# Side-chain changes in a minibinder against a DUF2442 domain

An aspartate in a loop of the target, a bacterial DUF2442 domain-containing protein, offered both its backbone and its charged side chain to a 92-residue minibinder. Around it lay two phenylalanines, several aliphatic residues and more acidic groups. All structures and outcomes here were predicted computationally, not measured, and real binding may differ.

Target sequence: MLHIKSAEYVVDYKIWVAFDDGTSGEVDLDGVLSGPVFEPLKDIAVFRKVSVDPELETVVWPNGADLAPEFLKGLHNEQMQQVPKMHG

Starting binder sequence: SQKQQEILDFIYPILMKYRGNKEIIFLFNYLYNIKYRIEEPTEKKIEKAKETAENFYESAEEFKEENEEDEELQEDLEEMLEDIEELKELLQ

Backbone model:
């Protein structure tokens, strides 16, 4: 089962994620932050407070939003295969 | 439990029909989180799974209300809402 080893803020709505399978990379979350739980993360002051919960082993934010390792891995892989979307 | 996992296995194929829909992509995130938390449960993981199931329910219900004219999506969302409600009860 895939787990998150570390996560840190990079710039804009991008985070750097390290997985326990030895891979790591940047994940761009612009355009993903919608709905009642994730919309508040558009405030960059909140978004910058990204961390890894040591028991849940997921990426978490102070408001309780969290992202699953498989979800993050999927986004990273998809973004590595595509030209990133520019600003909307 | 095995019953909880079976419910998730029923929801996943339905959600896969809409994997290209940007508005419901976060439902996949909720489903993954619940699955991981019930496979190796702790008290904290189960409490978080309950919260995540509530978030799934609320998000799916909102999406259903926003798309009343899409009959196939309505039926699929209704099925998923029934399934997640049963899961919520089992997590109690």
């Amino acid at each position: 089962m895939l787990h998150i080893k570390s996560a840190e803020y990079v710039v804009d709505y991008k985070i750097w994620v390290a997985f326990d399978d030895g891979t790591s990379g940047e994940v761009d979350l612009d355009g993903v932050l919608s709905g009642p739980v994730f919309e508040p993360l558009k405030d960059i002051a909140v978004f910058r407070k990204v961390s890894v919960d040591p028991e849940l082993e997921t990426v978490v934010w102070p408001n309780g939003a969290d992202l699953a390792p498989e979800f993050l891995k999927g986004l990273h892989n998809e973004q590595m295969q595509q030209v990133p979307k520019m600003h909307g | 439990s095995q019953k909880q996992q079976e419910i998730l296995d029923f929801i996943y194929p339905i959600l896969m029909k809409y994997r290209g829909n940007k508005e419901i992509i976060f439902l996949f995130n909720y489903l993954y989180n619940i699955k991981y938390r019930i496979e190796e449960p702790t008290e904290k993981k189960i409490e978080k799974a309950k919260e995540t199931a509530e978030n799934f329910y609320e998000s799916a219900e909102e999406f259903k209300e926003e798309n009343e004219e899409d009959e196939e999506l309505q039926e699929d969302l209704e099925e998923m809402l029934e399934d997640i409600e049963e899961l919520k009860e089992l997590l109690q």

Each mutant was compared with the reference, meaning the best design up to that point, initially the starting binder.

## The central loop and its flanks

The first mutant combined Asn29Trp and Lys44Glu. Asn29, on binder helix 2, had hydrogen-bonded to the backbone of target Asp66 and Ala68 while resting against Leu67 and Phe71. Lys44, on helix 3, had formed a salt bridge with target Asp53 and touched Glu55 and Leu56. Predicted binding was greatly reduced. No reliable arrangement of the complex emerged, and either the added bulk or the reversed charge could have been responsible.

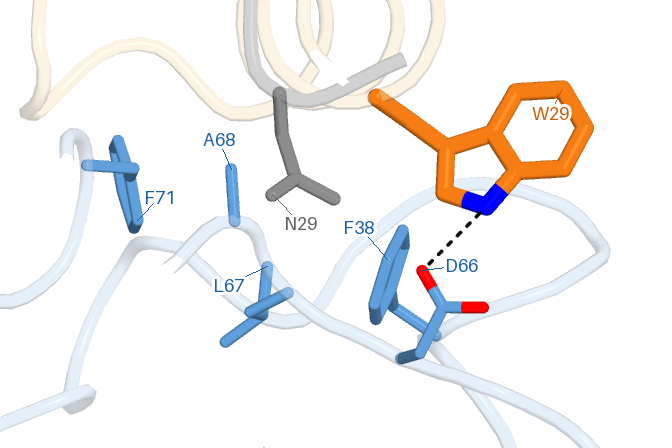
Asn29Trp, with the old side chain in gray, the new one in orange, and target Phe38, Asp66, Leu67, Ala68 and Phe71 in blue. In every panel, a dashed line is a polar contact in that particular model; some don't hold up in repeat predictions, and the text doesn't count them.

Lys44Glu alone replaced the lysine paired with target Asp53. This mutant came out behind in the prediction. The glutamate made no lasting contact, and binder Lys48 left target Leu56. An acid was probably unwelcome beside the target's Asp53 and Glu55.

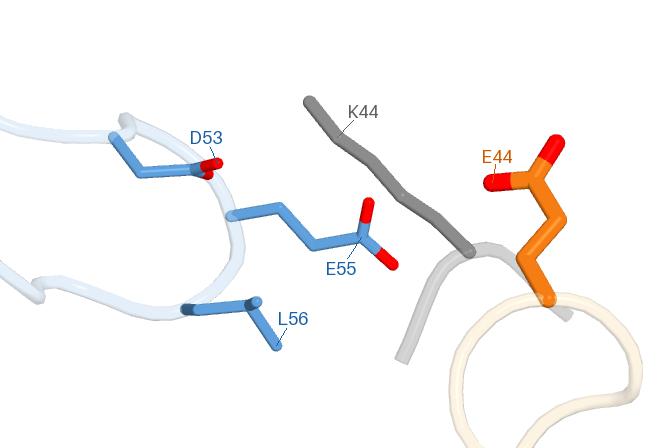
Lys44Glu beside target Asp53, Glu55 and Leu56.

Glu62Met changed a helix 3 residue that only grazed target Pro36. Predicted binding was essentially unchanged. Methionine settled against the proline, but this extra nonpolar contact apparently added little, and the mutation was not kept.

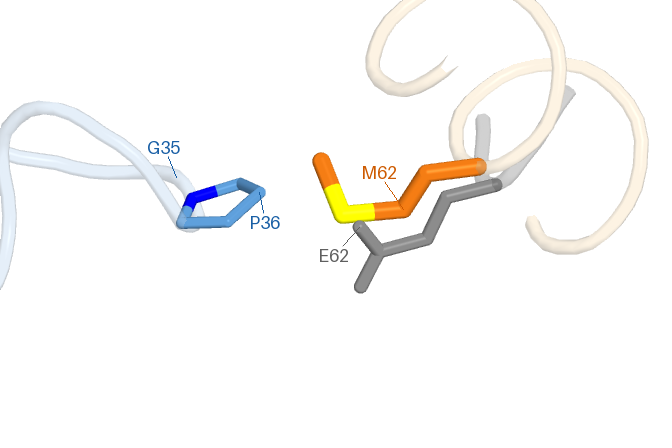
Glu62Met beside target Gly35 and Pro36.

Tyr36Met was paired with Lys48Asp. Binder Tyr36 had lain against target Met1, Pro69 and Glu70, and binder Lys48 against target Leu56. The pair was predicted to destabilize the complex severely. With no trustworthy placement of the binder, new contacts could not be read. Repulsion between the new aspartate and the acidic target was plausible, though neither mutation was tested alone.

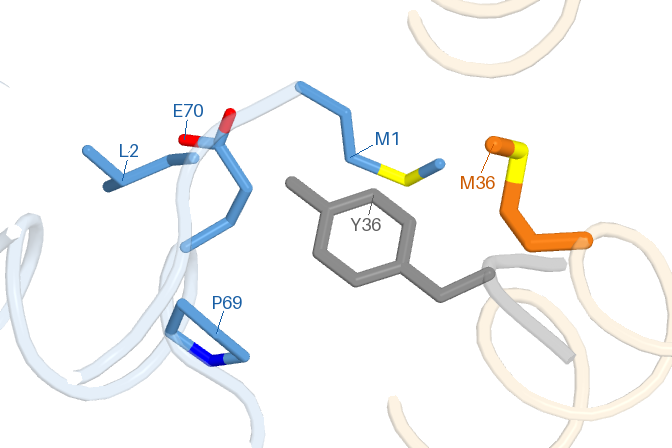
Tyr36Met, overlaid on the reference pose, with target Met1, Pro69 and Glu70.

## Helix 2 and the neighboring acidic patch

Tyr36Leu and Arg37Leu together replaced the tyrosine beside target Met1, Pro69 and Glu70 and the arginine that formed a salt bridge with target Asp66. Predicted affinity stayed about level, and the reference was retained. Binder Leu36 still met target Met1 and Pro69, while Leu37 traded the salt bridge for contact with target Leu56. Both changes might have been neutral, or they might have offset each other.

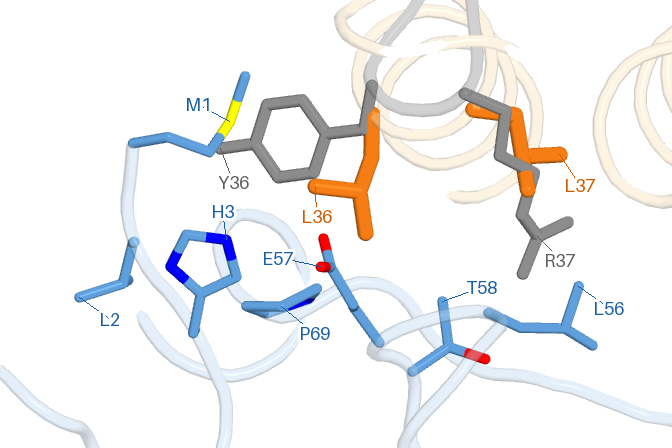
Tyr36Leu and Arg37Leu among target residues including Met1, Leu56 and Pro69.

Asn29Trp and Arg37Met altered two binder partners of target Asp66, one bonded to its backbone and the other to its side chain. The mutant fell far behind in the prediction. It had no dependable binding geometry, like the earlier mutant containing Trp29, which cast suspicion on the tryptophan.

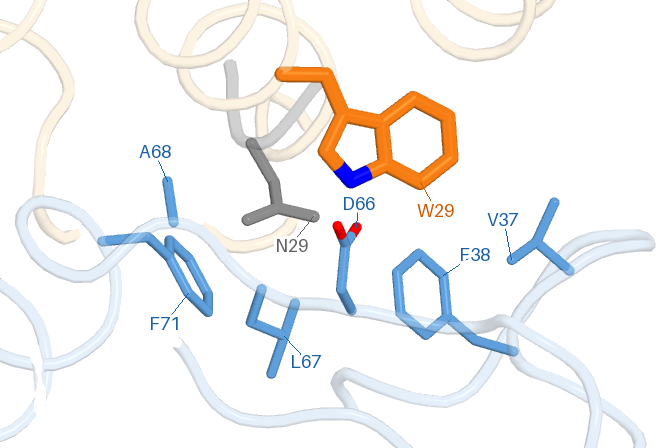
Asn29Trp with target Val37, Phe38, Asp66, Leu67, Ala68 and Phe71.

Tyr32Ser removed a binder ring that leaned on target Glu70 and Phe71. There was no appreciable change in predicted binding, and the serine was not adopted. It merely brushed target Ala68, suggesting that the ring's contacts were dispensable.

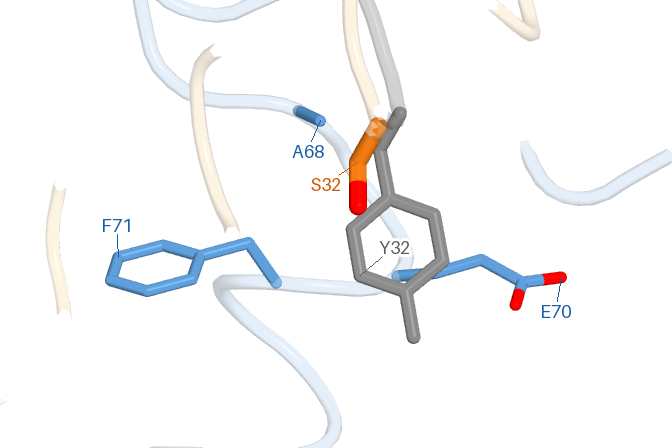
Tyr32Ser near target Ala68, Glu70 and Phe71.

Tyr30Arg and Glu39Ala changed binder residues that touched target Phe38 and Met1, respectively. Predicted affinity was lower. Ala39 still reached the methionine, whereas Arg30 lost the phenylalanine and only skimmed target Val37. Lost aromatic packing was a likely cause, although the alanine could have contributed.

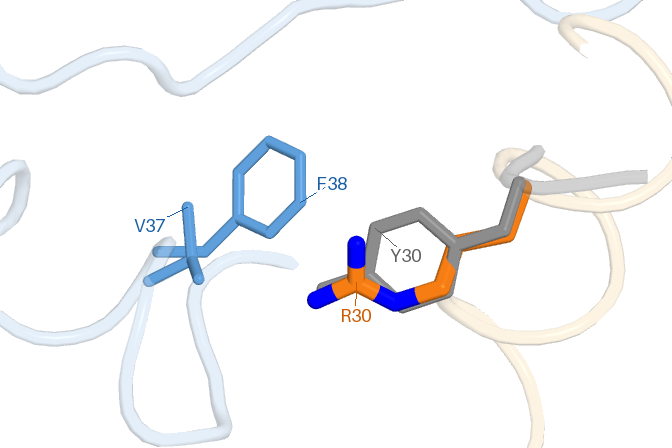
Tyr30Arg beside target Val37 and Phe38.

Phe10Met, at a helix 1 position without steady target contact, accompanied Lys44Glu, at the partner of target Asp53. The combination was predicted to diminish binding. The binder shifted, its Met10 stayed out of contact, and its Glu44 lay close to target Glu55, consistent with charge repulsion.

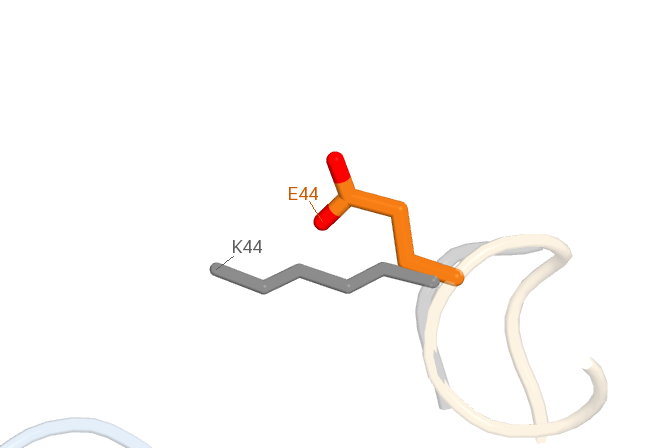
Lys44Glu, with the old binder overlaid on the new pose and no target residue near enough to draw.

## Around the target's N-terminus and Asp66

Tyr36Leu by itself replaced the ring against target Met1, Pro69 and Glu70. Predicted binding was improved, and this mutant became the reference. Leucine kept the first two contacts and gave up Glu70. It may simply have fitted this nonpolar spot better, though no new contact explained the gain. In hindsight, Arg37Leu had probably cancelled this benefit in the earlier pair.

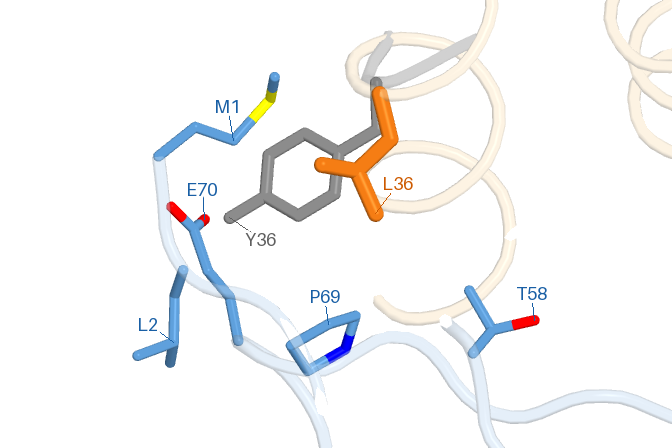
Tyr36Leu with target Met1, Leu2, Thr58, Pro69 and Glu70.

Arg37Glu reversed the charge of a binder residue that now touched target Leu56 as well as pairing with Asp66. Predicted affinity dropped sharply. The glutamate found no stable partner, and the binder also lost the contacts of Tyr30 with target Phe38 and Lys44 with target Asp53. Since leucine had been far better tolerated, repulsion probably mattered beyond the missing salt bridge.

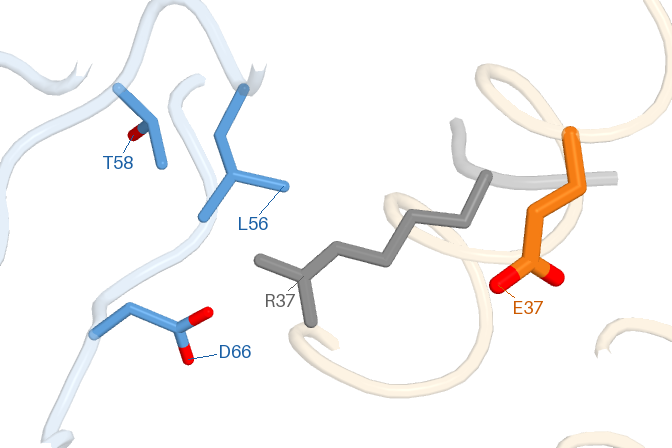
Arg37Glu near target Leu56, Thr58 and Asp66.

## The nonpolar patch around target Phe71

Phe26Tyr was combined with Lys44Val. In the reference, binder Phe26 nestled among target Val32, Phe38, Leu67 and Phe71, and Lys44 paired with target Asp53. The prediction put this mutant behind. Tyr26 made only glancing contact with target Ser34 and Gly35, and Val44 retained only target Glu55. A hydroxyl ill suited to the nonpolar patch, the lost salt bridge, or both could explain the result.

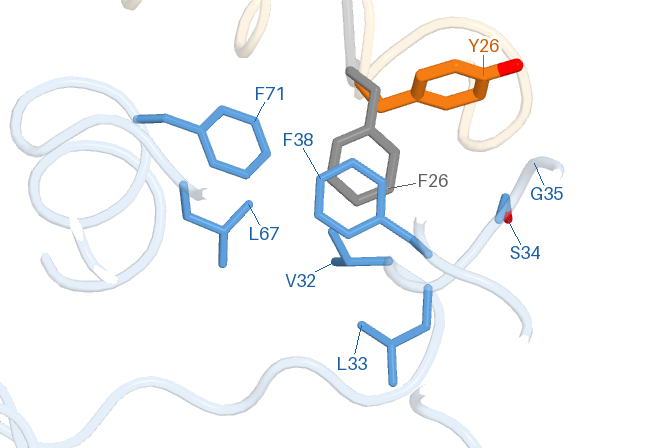
Phe26Tyr among target residues including Val32, Ser34, Gly35, Phe38 and Phe71.

Phe26Met and Asn29Gln replaced that same ring and the asparagine bonded to the backbone of target Asp66 and Ala68. Together they were predicted to diminish binding greatly. Met26 kept only target Val32 and Phe71, while Gln29 touched target Phe38, Leu67 and Phe71 without either hydrogen bond. One extra methylene may have pushed the amide out of register, although the thinner packing at position 26 could also have mattered.

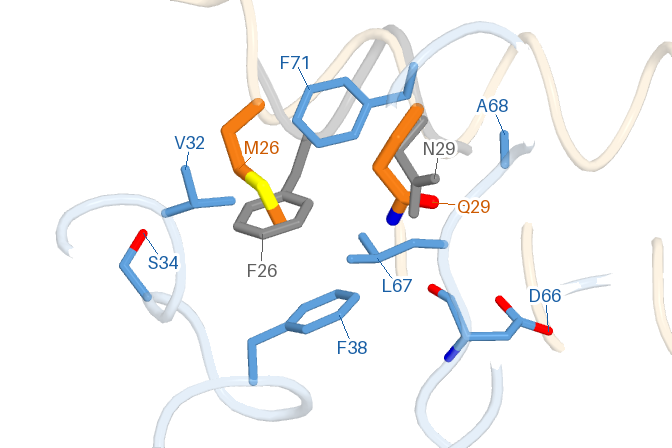
Asn29Gln and Phe26Met with target residues including Val32, Phe38, Asp66, Ala68 and Phe71.

Ile25Phe and Leu36Glu changed one binder residue lying on target Phe71 and another against target Met1 and Pro69. The mutant came out far ahead in the prediction, and both mutations were carried forward. Phe25 stayed on target Phe71, perhaps gaining from contact between two rings. Glu36 touched target Met1 and hydrogen-bonded to His3, despite the nearby like charge of target Glu57. Binder Phe26 also gained target Leu33 and Ser34. The credit could not be divided between the two mutations.

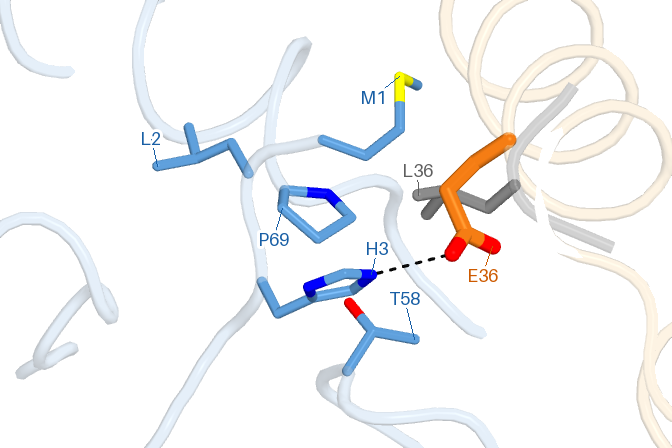
Leu36Glu with target Met1, Leu2, His3, Thr58 and Pro69.

## The Pro36 edge and the central loop

Phe10Leu, away from the interface, came with Glu62Lys, at a binder position resting on target Pro36. Predicted affinity was higher, making this the new reference. Leu10 made no steady target contact, while Lys62 kept the proline and added a salt bridge to target Glu39. Elsewhere, binder Lys35 paired with target Glu70 and binder Asn33 bonded to the backbone of target Asp66, although binder Phe26 lost some packing. Charge pairing would explain why methionine at position 62 had made no difference, but an indirect effect of Leu10 remained possible.

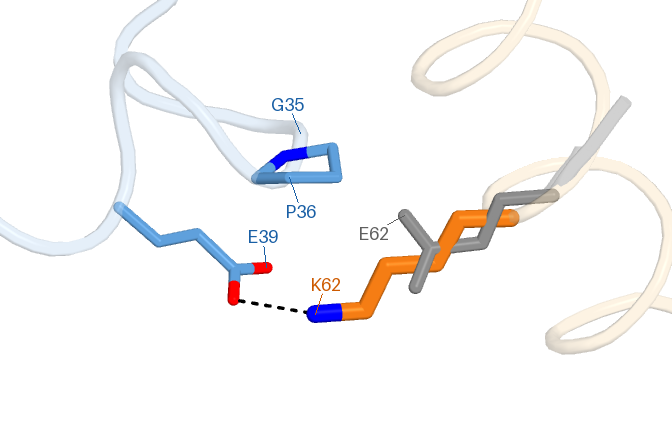
Glu62Lys beside target Gly35, Pro36 and Glu39.

Asn29Phe and Glu36Asp replaced the binder's amide at target Asp66 and Ala68 and shortened its acid at target Met1. A large loss of binding was predicted. Asp36 still touched the methionine, and Phe29 contacted target Val32, Phe38, Leu67 and Phe71. This wider packing apparently could not replace the backbone hydrogen bonds, though the aspartate's share was unknown.

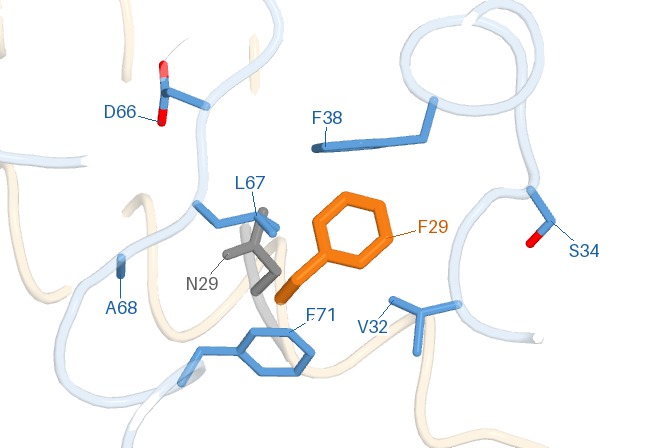
Asn29Phe among target residues including Val32, Phe38, Asp66, Leu67 and Phe71.

Asn29Trp was then made alone, removing the same bonds to target Asp66 and Ala68. Predicted binding was drastically reduced. The binder again could not be placed with confidence, so tryptophan was sufficient for that effect. Its large ring probably could neither fit against the loop nor reproduce the amide's bonds.

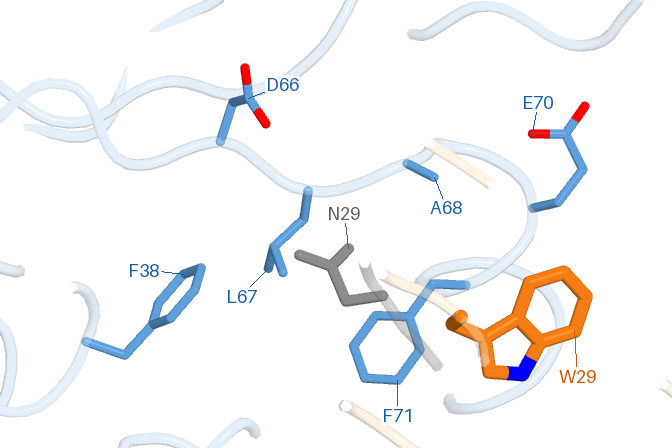
Asn29Trp with target Phe38, Asp66, Leu67, Ala68, Glu70 and Phe71.

## The rim of the interface

Phe25Ile and Lys44Glu restored the original residue at target Phe71 and replaced a lysine that now formed salt bridges with both target Asp53 and Glu55. This mutant trailed far behind in the prediction. Ile25 scarcely reached target Phe71 and Glu78, and Glu44 sat against the like-charged target Glu55. Binder Lys48 also lost its hydrogen bond to the backbone of target Gly64. Weaker packing and repulsion may both have contributed.

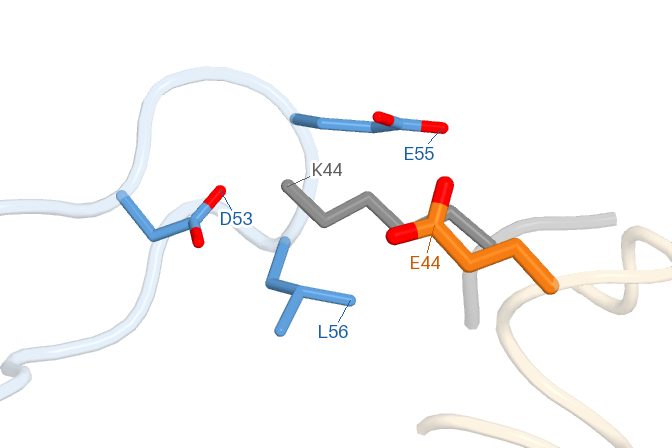
Lys44Glu near target Asp53, Glu55 and Leu56.

Glu39Tyr changed a binder residue near the end of helix 2 that touched target Met1. It was predicted to destabilize the complex markedly. Tyrosine kept the methionine contact, so the local interactions did not explain the result. Farther away, binder Phe26 repacked, and binder Phe28 and Tyr30 lost target Phe71 and Phe38, respectively, hinting at a change in how the helix sat.

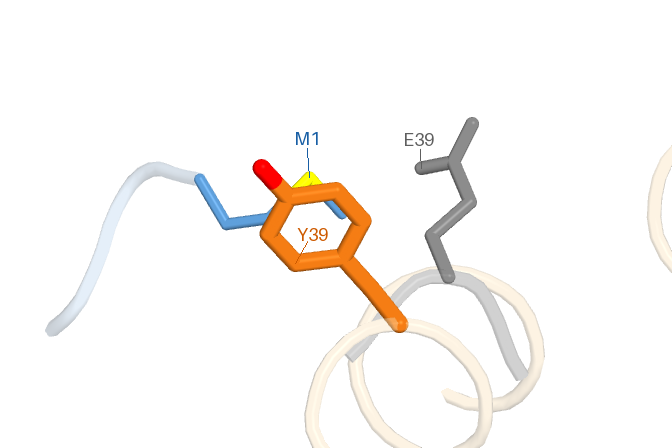
Glu39Tyr beside target Met1.

## The interface as a whole

The best design carried Phe10Leu, Ile25Phe, Tyr36Glu (by way of leucine) and Glu62Lys. Its interface was modelled with confidence, and its predicted affinity was far higher than that of the starting binder.

Final binder sequence: SQKQQEILDLIYPILMKYRGNKEIFFLFNYLYNIKERIEEPTEKKIEKAKETAENFYESAEKFKEENEEDEELQEDLEEMLEDIEELKELLQ

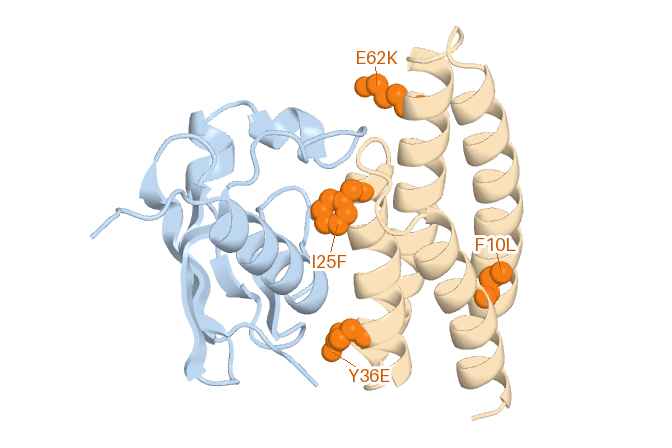
The final complex, with the target in pale blue, the binder in pale orange and the side chains that differ from the start as orange spheres.

The predictions favored a binder with asparagine at position 29, hydrogen-bonded to the backbone of target Asp66 and Ala68. Around it they favored aromatic residues at positions 25, 26 and 30, against target Phe71, Val32 and Phe38, although that evidence came from paired mutations. Positive side chains suited the target's acids: Arg37 at Asp66, Lys44 at Asp53 and Glu55, and probably Lys48 at Asp66 and Lys62 at Glu39. Binder position 36 did better with leucine than tyrosine and accepted glutamate alongside Phe25, while position 32 did not need its ring. The changes to avoid in the binder were larger residues at position 29, acids at 37, 44 and possibly 48, and tyrosine at 39.